Side-chain preferences of a nanobody directed at a RelE/ParE family toxin

A phenylalanine, the penultimate residue of its chain, marks a site on a type II toxin-antitoxin system RelE/ParE family toxin from Actinomycetes. Its ring belongs to a terminal loop that, with nonpolar side chains from nearby strands, offers a hydrophobic surface bordered by arginines and aspartates. The binder is a nanobody (VHH) of 123 residues. All structures and effects on binding described here are computed, and none is measured.

Target sequence: MADVRFDSEPYVVYTELEKRVSSDLLAGIDDALDLLEEDPGDARVRRRSFRDGLWGIPVRDRIDDWLIVWEFHDTMPDAVVIRYLGTDPFA

Starting nanobody sequence: QVQLVESGGGLVQAGGSLRLSCAASGRTSSIKVVGWFRQAPGKERESVAAIMFILGLTHYADSVKGRFTISRDNSKNTVYLQMNSLKPEDTAVYYCAAKEEVGGNREESYDYWGQGTQVTVSS

This is the structural model for those sequences.
Amino acid sequence: MADVRFDSEPYVVYTELEKRVSSDLLAGIDDALDLLEEDPGDARVRRRSFRDGLWGIPVRDRIDDWLIVWEFHDTMPDAVVIRYLGTDPFA
Amino acid sequence: QVQLVESGGGLVQAGGSLRLSCAASGRTSSIKVVGWFRQAPGKERESVAAIMFILGLTHYADSVKGRFTISRDNSKNTVYLQMNSLKPEDTAVYYCAAKEEVGGNREESYDYWGQGTQVTVSS
Repeated sequence: MADVRFDSEPYVVYTELEKRVSSDLLAGIDDALDLLEEDPGDARVRRRSFRDGLWGIPVRDRIDDWLIVWEFHDTMPDAVVIRYLGTDPFA
Repeated sequence: QVQLVESGGGLVQAGGSLRLSCAASGRTSSIKVVGWFRQAPGKERESVAAIMFILGLTHYADSVKGRFTISRDNSKNTVYLQMNSLKPEDTAVYYCAAKEEVGGNREESYDYWGQGTQVTVSS
């Protein structure tokens, strides 16, 4: 299992989603993060590649699709870092 | 207010290369995404490539993947489009566009547009 960490900005986005009434979007994000925690090598958490080692997980939403961008931590091989969580800038 | 100026267009033979530049001026610190669009005669304008500044994330149309590269000079408020292995089908007016908010890649989401630069690829 991987240790899932957040940069400051995606963490704020995530916690704001948690404060709202439960949504299909938050459920989809949580499912993606659970897959990432279970196995960062899973193809479902590597759906997009932006550069070597920087991966994207698309998450469907009724209004605008979202994107999770992650990579392995620089120095902690069992940790991954969420670098971006928000609407998909390319969809 | 932001102004965008494209340069680097011209005439090139098929198989050749060009590098387009998009220089931004004004209140550029608010820009989050820059995209390149193109419009060929009789066709709708289409997205070619885009870059999100915060992470350097890039996206390309399928028709240009592996041939075109978008990049940014972080110190100079300039975004480049390197176009290699050019084909006559790449002939179009190329526009750079910028937006202040992340989200969407449709042309309607872009706040600022350049005047365009002509690229002509001859057989």

Numbering runs sequentially along each chain and follows no antibody scheme. In the starting model, the binder's CDR2 supplies most of the packing: Ala50 and His59 lie against target Phe90, Met52 against target Tyr84 and Pro89, Leu55 against target Arg83, and Leu57 against target Phe50, Val69 and Phe90. In CDR3, Val102 meets target Tyr84 and Pro89, while Gly104 and Asn105 form main-chain hydrogen bonds with target Asp88 and Ala91, respectively. Each mutant is made from the running best, initially this nanobody, and its mutations are carried forward only if predicted binding improves.

1. For p.Met52Trp with p.Leu57Glu, the prediction is a setback. In the running best, these CDR2 residues cover target Tyr84 and Pro89 (Met52) and target Phe50, Val69 and Phe90 (Leu57). The mutant cannot be placed reliably on the toxin. A bulky indole may crowd the interface, and a carboxylate would be costly to bury among nonpolar groups, but this pairing cannot separate the effects.

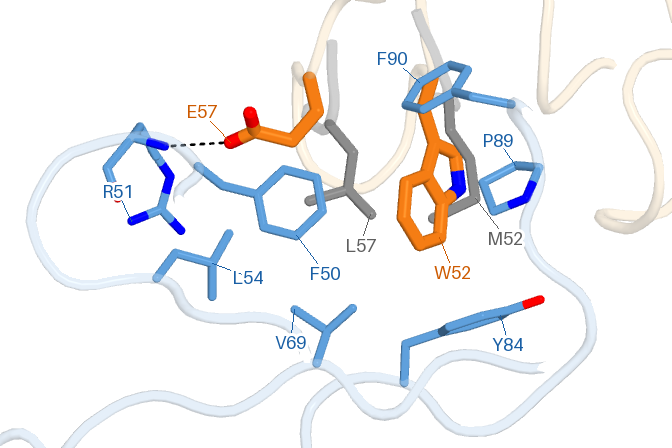
Mutations p.Met52Trp and p.Leu57Glu near target Phe50, Val69, Tyr84, Pro89 and Phe90, with old side chains gray, new ones orange and target residues blue. Dashes in these pictures mark polar contacts in a single prediction; a bond that most other predictions lack is treated as absent in the text.

2. The binder is changed by p.Gly104Asn, and a large predicted enhancement follows. Glycine at this CDR3 position bonds to the backbone of target Asp88, whereas asparagine hydrogen-bonds to target Asp64. Binder Asn105 also gains a main-chain bond with target Pro89. An amide is a good donor to a carboxylate, and replacing glycine may also steady the loop. This mutant becomes the running best.

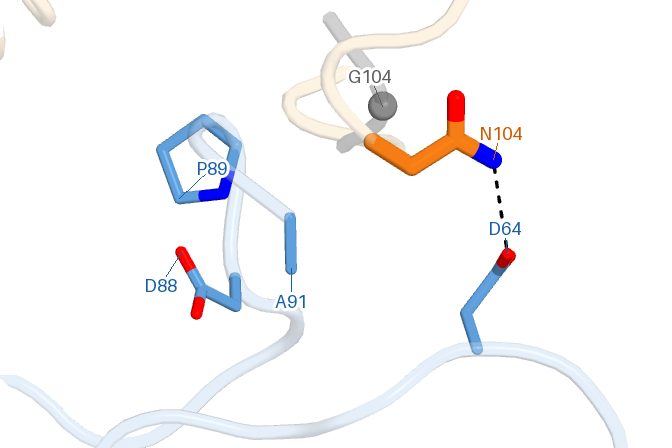
Mutation p.Gly104Asn with target Asp64, Asp88, Pro89 and Ala91.

3. Were the binder to take on p.Ala50Ile and p.Gly103Tyr, the expected result would be a large loss of binding. Beforehand, binder Ala50 rests on target Phe90, and Gly103 in CDR3 makes a backbone hydrogen bond to target Thr87. No trustworthy arrangement emerges for the mutant. Both mutations add bulk, so crowding is plausible, although neither can be singled out.

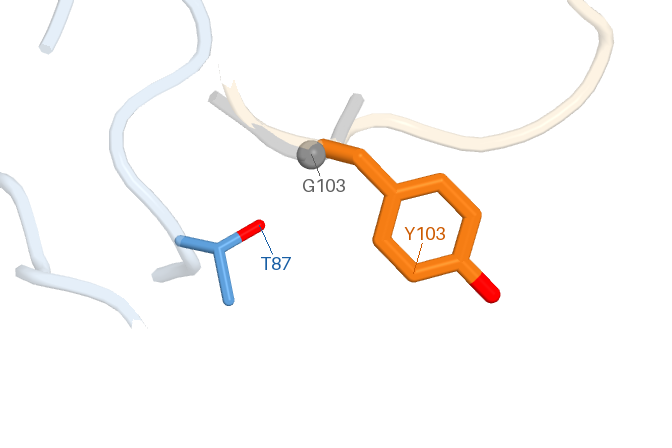
Mutation p.Gly103Tyr beside target Thr87.

4. The pair p.Lys99Leu and p.Asn104Tyr amounts to a large predicted setback. Binder Lys99, in CDR3, only grazes target Pro89, while Asn104 holds the hydrogen bond to target Asp64. The mutant's contacts are too uncertain to describe. Tyrosine may be unable to reproduce the geometry of the short amide, but removal of the lysine could also contribute.

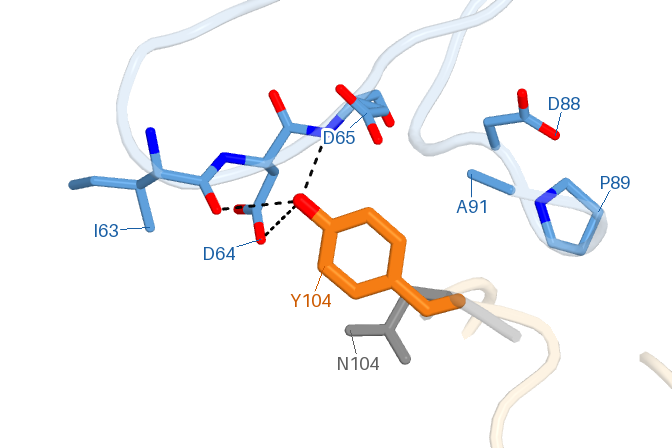
Mutation p.Asn104Tyr among target Asp64, Asp65, Asp88 and Pro89.

5. With p.Val33Gln and p.Leu57Phe, modelled binding is impaired. In CDR1, glutamine loses valine's marginal contact with target Pro89. Binder Phe57 keeps the partners of leucine and adds target Leu54. Contacts shift elsewhere: CDR3 makes gains, including Val102 against target Tyr84, but binder Ala50 leaves target Phe90, Met52 leaves target Tyr84, and Gly103 loses its bond to target Thr87. The larger ring may displace its neighbors, although the glutamine's share is unresolved.

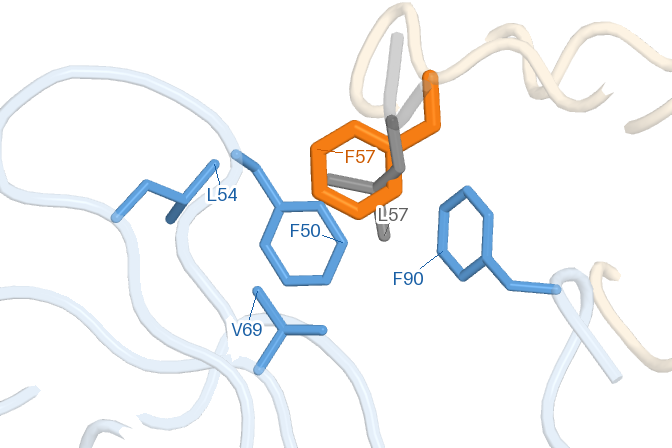
Mutation p.Leu57Phe with target Phe50, Leu54, Val69 and Phe90.

6. Introducing p.Gly103Arg is expected to improve binding. Arginine forms a salt bridge with target Asp64, and the backbone hydrogen bond to target Thr87 passes from binder Gly103 to Val102. Binder Asn105 ceases to pack against target Ala91. A positive charge suits this acidic loop, but the benefit could equally come from replacing a flexible glycine. The running best now includes Arg103.

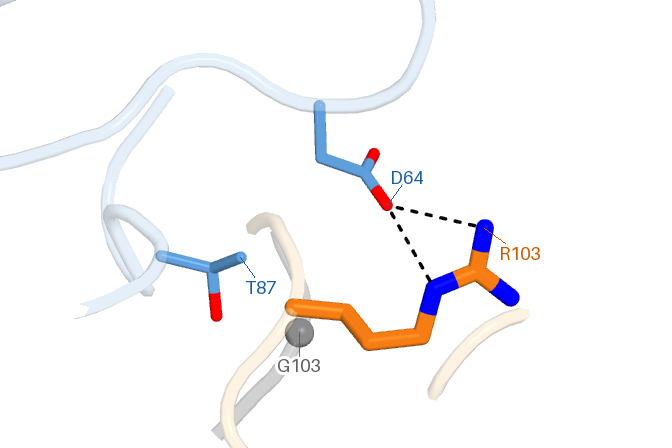
Mutation p.Gly103Arg with target Asp64 and Thr87.

7. For p.His59Asp, the computed outcome is an improvement. Histidine at this CDR2 position lies against target Phe90. Aspartate preserves that contact and adds a salt bridge with target Arg48. The gain probably reflects charge complementarity at the rim of the hydrophobic patch, obtained without giving up the packing. Asp59 is carried forward.

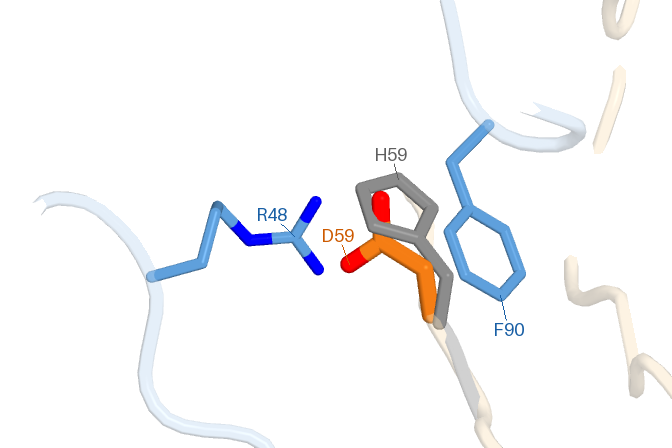
Mutation p.His59Asp with target Arg48 and Phe90.

8. The binder is changed by p.Met52Trp alone, and a severe predicted impairment follows. Tryptophan retains methionine's contacts with target Tyr84 and Pro89 and also reaches target Phe90. Wider contact need not mean a better fit: flexible methionine can presumably adapt to a space that accepts a rigid indole only with strain.

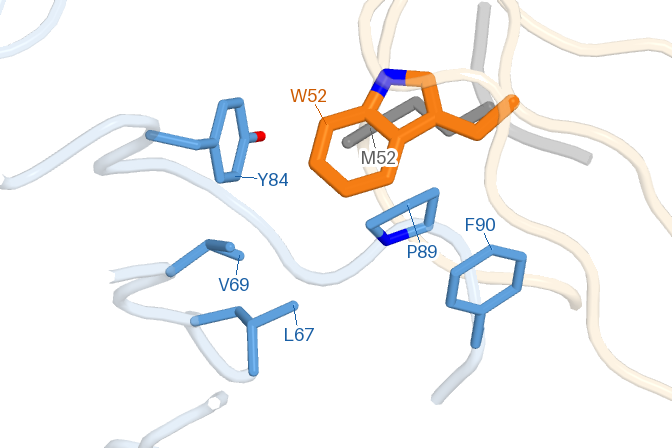
Mutation p.Met52Trp among target Leu67, Val69, Tyr84, Pro89 and Phe90.

9. Were the binder to acquire p.Ala50Tyr, a large loss of binding would be expected. Both side chains lie against target Phe90, so the contacts alone do not explain the difference. Together with the earlier mutant containing Ile50, this suggests that the target's ring leaves room for little more than a methyl group here.

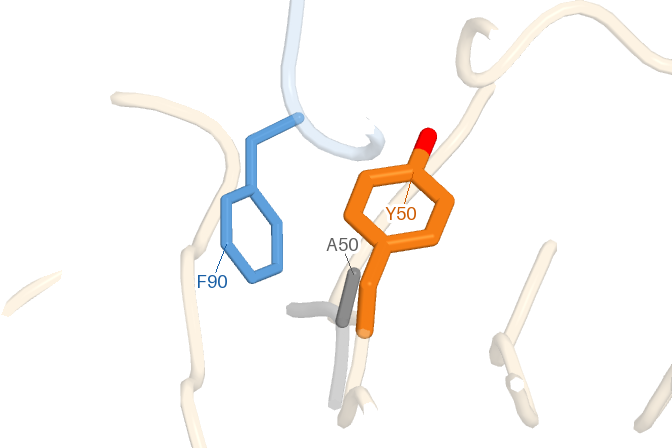
Mutation p.Ala50Tyr beside target Phe90.

10. The prediction for p.Leu57Val is a setback. Valine still meets target Phe50 and Phe90 but no longer reaches target Val69. Hydrophobic character alone therefore seems insufficient at this CDR2 position, where leucine's extra carbon and more distant branch point may let it span the patch.

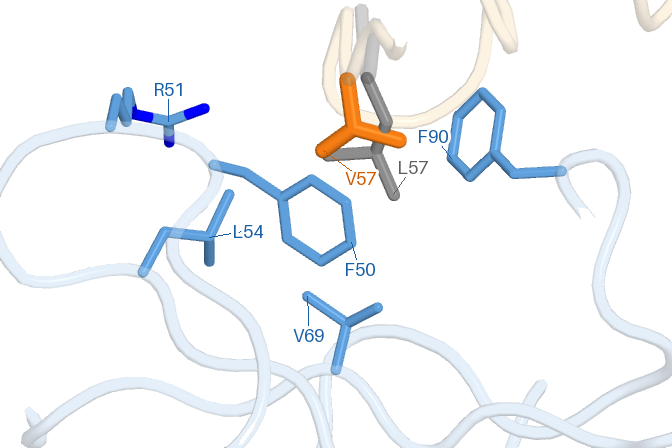
Mutation p.Leu57Val with target Phe50, Val69 and Phe90.

11. When the binder receives p.Ile54Leu, no net effect on binding is computed. Isoleucine in this part of CDR2 only brushes target Tyr84, whereas leucine settles against it. The closer contact between the isomer and the ring apparently adds too little to matter, and the running best keeps Ile54.

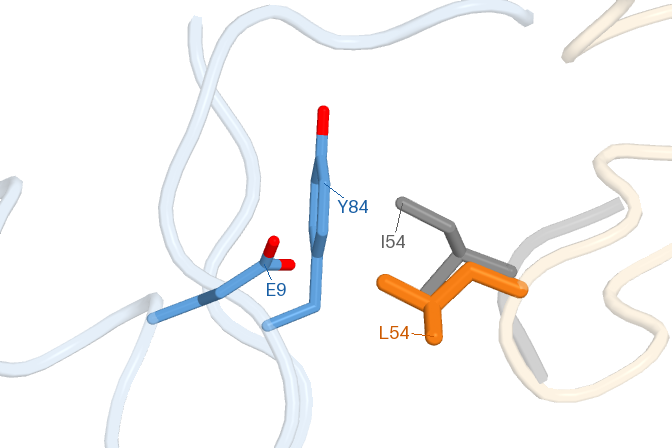
Mutation p.Ile54Leu with target Glu9 and Tyr84.

12. Taking on p.Asp59Gln is expected to weaken binding. Glutamine stays against target Phe90 but loses the salt bridge with target Arg48, and binder Arg103 loses a backbone hydrogen bond that it makes to target Thr87 in the running best. Since both histidine and glutamine fare worse than aspartate, negative charge is probably the useful property here.

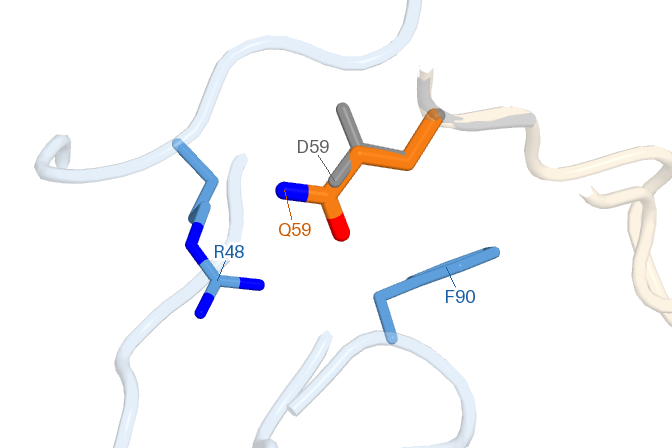
Mutation p.Asp59Gln with target Arg48 and Phe90.

13. The mutation p.Leu55Ile represents a predicted setback. In the running best, Leu55 of CDR2 lies against target Val69 and Arg83 and makes a backbone hydrogen bond to target Arg51. Isoleucine retains only the Val69 contact. Branching next to the main chain may alter both the side chain's reach and the local shape of the loop.

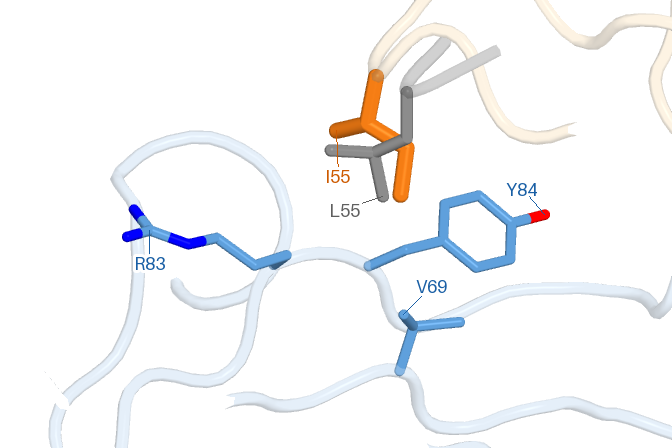
Mutation p.Leu55Ile with target Val69, Arg83 and Tyr84.

14. The binder is changed by p.Leu57Thr and p.Arg103Asn, and modelled binding is greatly impaired. The mutations remove the leucine that covers target Phe50, Val69 and Phe90 and the arginine that engages target Asp64 and Thr87, and no dependable complex results. Threonine is as short as valine and more polar, so it probably suits the patch poorly, but its effect is not isolated.

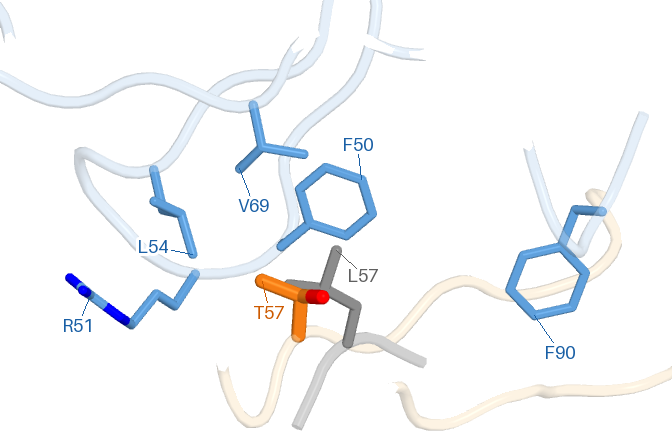
Mutation p.Leu57Thr with target Phe50, Val69 and Phe90.

15. Were the binder to carry p.Thr58Leu, the predicted result would be weaker binding. Either residue at this CDR2 position makes only glancing contact with target Arg48, Phe50 and Phe90, so the interface offers no explanation. Threonine may instead help to maintain the binder's own conformation between Leu57 and Asp59.

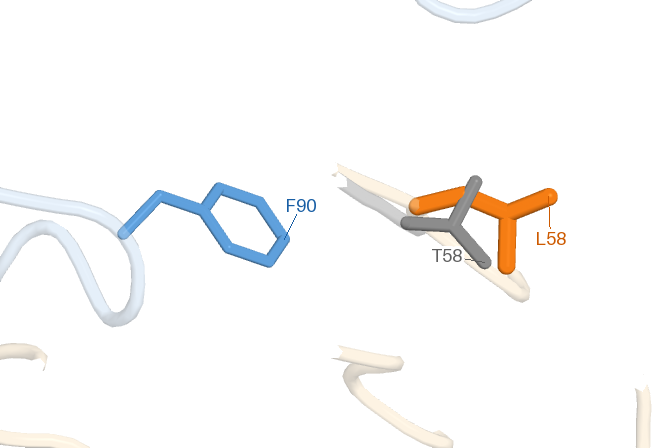
Mutation p.Thr58Leu near target Phe90.

16. For p.Val34Ala with p.Ile54Phe, the prediction is an improvement. Binder position 34, in CDR1, has no persistent target contact before or after. At binder position 54, phenylalanine lies against target Tyr84, which isoleucine scarcely reaches. Aromatic packing could offer more than leucine does, although an internal effect of the alanine cannot be excluded. Both mutations enter the running best.

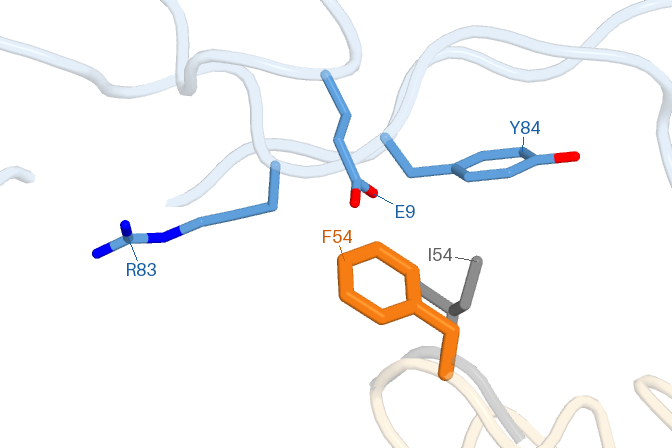
Mutation p.Ile54Phe with target Glu9, Arg83 and Tyr84.

17. Changing the binder by p.Arg103Ile has essentially no net effect on predicted binding. The salt bridge with target Asp64 gives way to faint contacts with target Asp64, Thr87, Asp88 and Pro89. The bridge thus appears dispensable, and the earlier gain at this position may owe more to the replacement of glycine than to charge. Arg103 is retained.

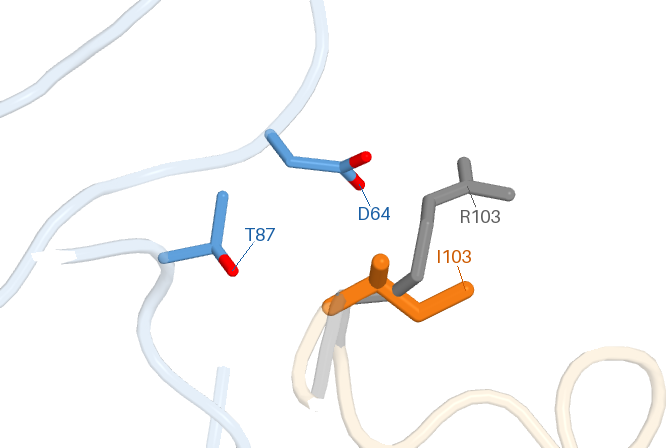
Mutation p.Arg103Ile with target Asp64 and Thr87.

18. Adopting p.Val33Trp would bring a large expected loss of binding. This CDR1 valine sits just within reach of target Pro89, and with tryptophan the nanobody finds no well-defined placement. The indole may intrude on the space that the target's terminal loop needs, which would make even this lightly contacting position sensitive to size.

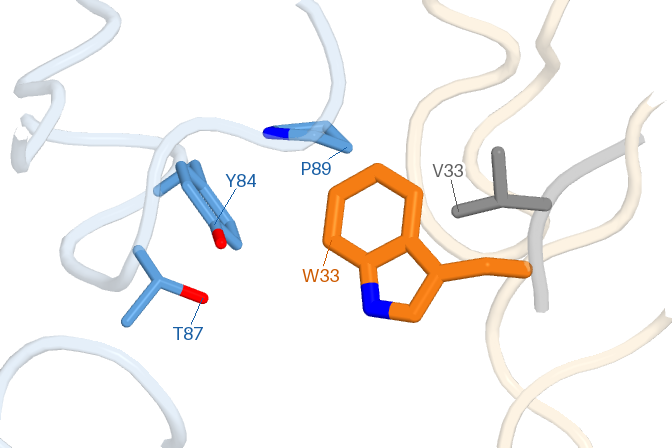
Mutation p.Val33Trp with target Tyr84, Thr87 and Pro89.

19. The reversion p.Asn104Gly is a predicted setback. The hydrogen bond to target Asp64 disappears, and glycine only skims target Asp64, Asp88, Pro89 and Ala91, without recovering its original main-chain bond. Asparagine therefore seems to remain useful even when binder Arg103 is available to engage the same aspartate.

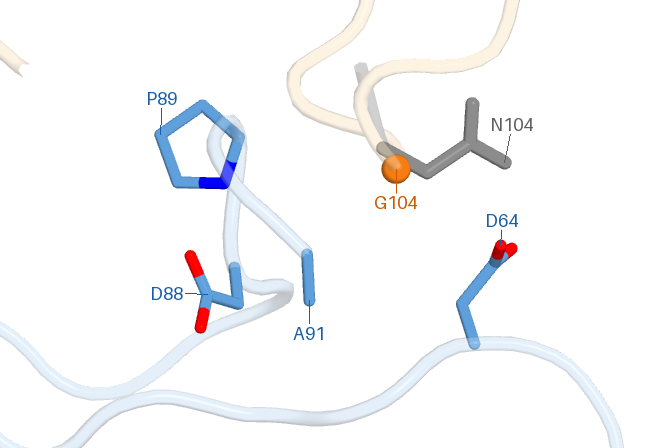
Mutation p.Asn104Gly with target Asp64, Asp88, Pro89 and Ala91.

The best design overall is mutant 16, which carries p.Val34Ala, p.Ile54Phe, p.His59Asp, p.Gly103Arg and p.Gly104Asn. Its predicted binding is far better than that of the starting nanobody, and its interface is modelled with confidence.

Final nanobody sequence: QVQLVESGGGLVQAGGSLRLSCAASGRTSSIKVAGWFRQAPGKERESVAAIMFFLGLTDYADSVKGRFTISRDNSKNTVYLQMNSLKPEDTAVYYCAAKEEVRNNREESYDYWGQGTQVTVSS

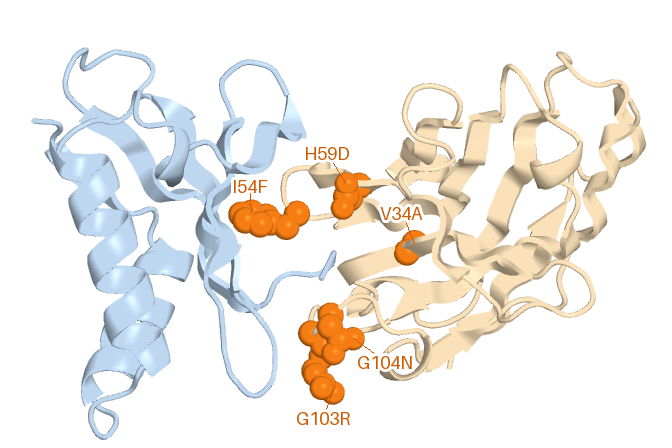
The whole final complex, with the target pale blue, the binder pale orange and the side chains that differ from the start as orange spheres.

The predictions favor a binder whose CDR2 fits closely over target Phe50, Tyr84, Pro89 and Phe90. Among the residues tried, this means a small alanine at binder position 50, a flexible methionine at 52, and leucines at 55 and 57, with threonine retained at 58. An aromatic ring at binder position 54, facing target Tyr84, is also favored, although the evidence comes only in combination with Ala34.

Around this core, the models prefer matched polar groups: a carboxylate at binder position 59 for target Arg48, and a short amide at 104 for target Asp64. Binder position 103 does better with arginine than with glycine, but isoleucine serves about as well as arginine. Binder Val102 and Asn105, which are never varied, hold the target's terminal loop. The changes to avoid, on these predictions, are large aromatics at binder positions 33, 50 and 52, β-branched replacements for the leucines at 55 and 57, and removal of the charge at 59 or the amide at 104.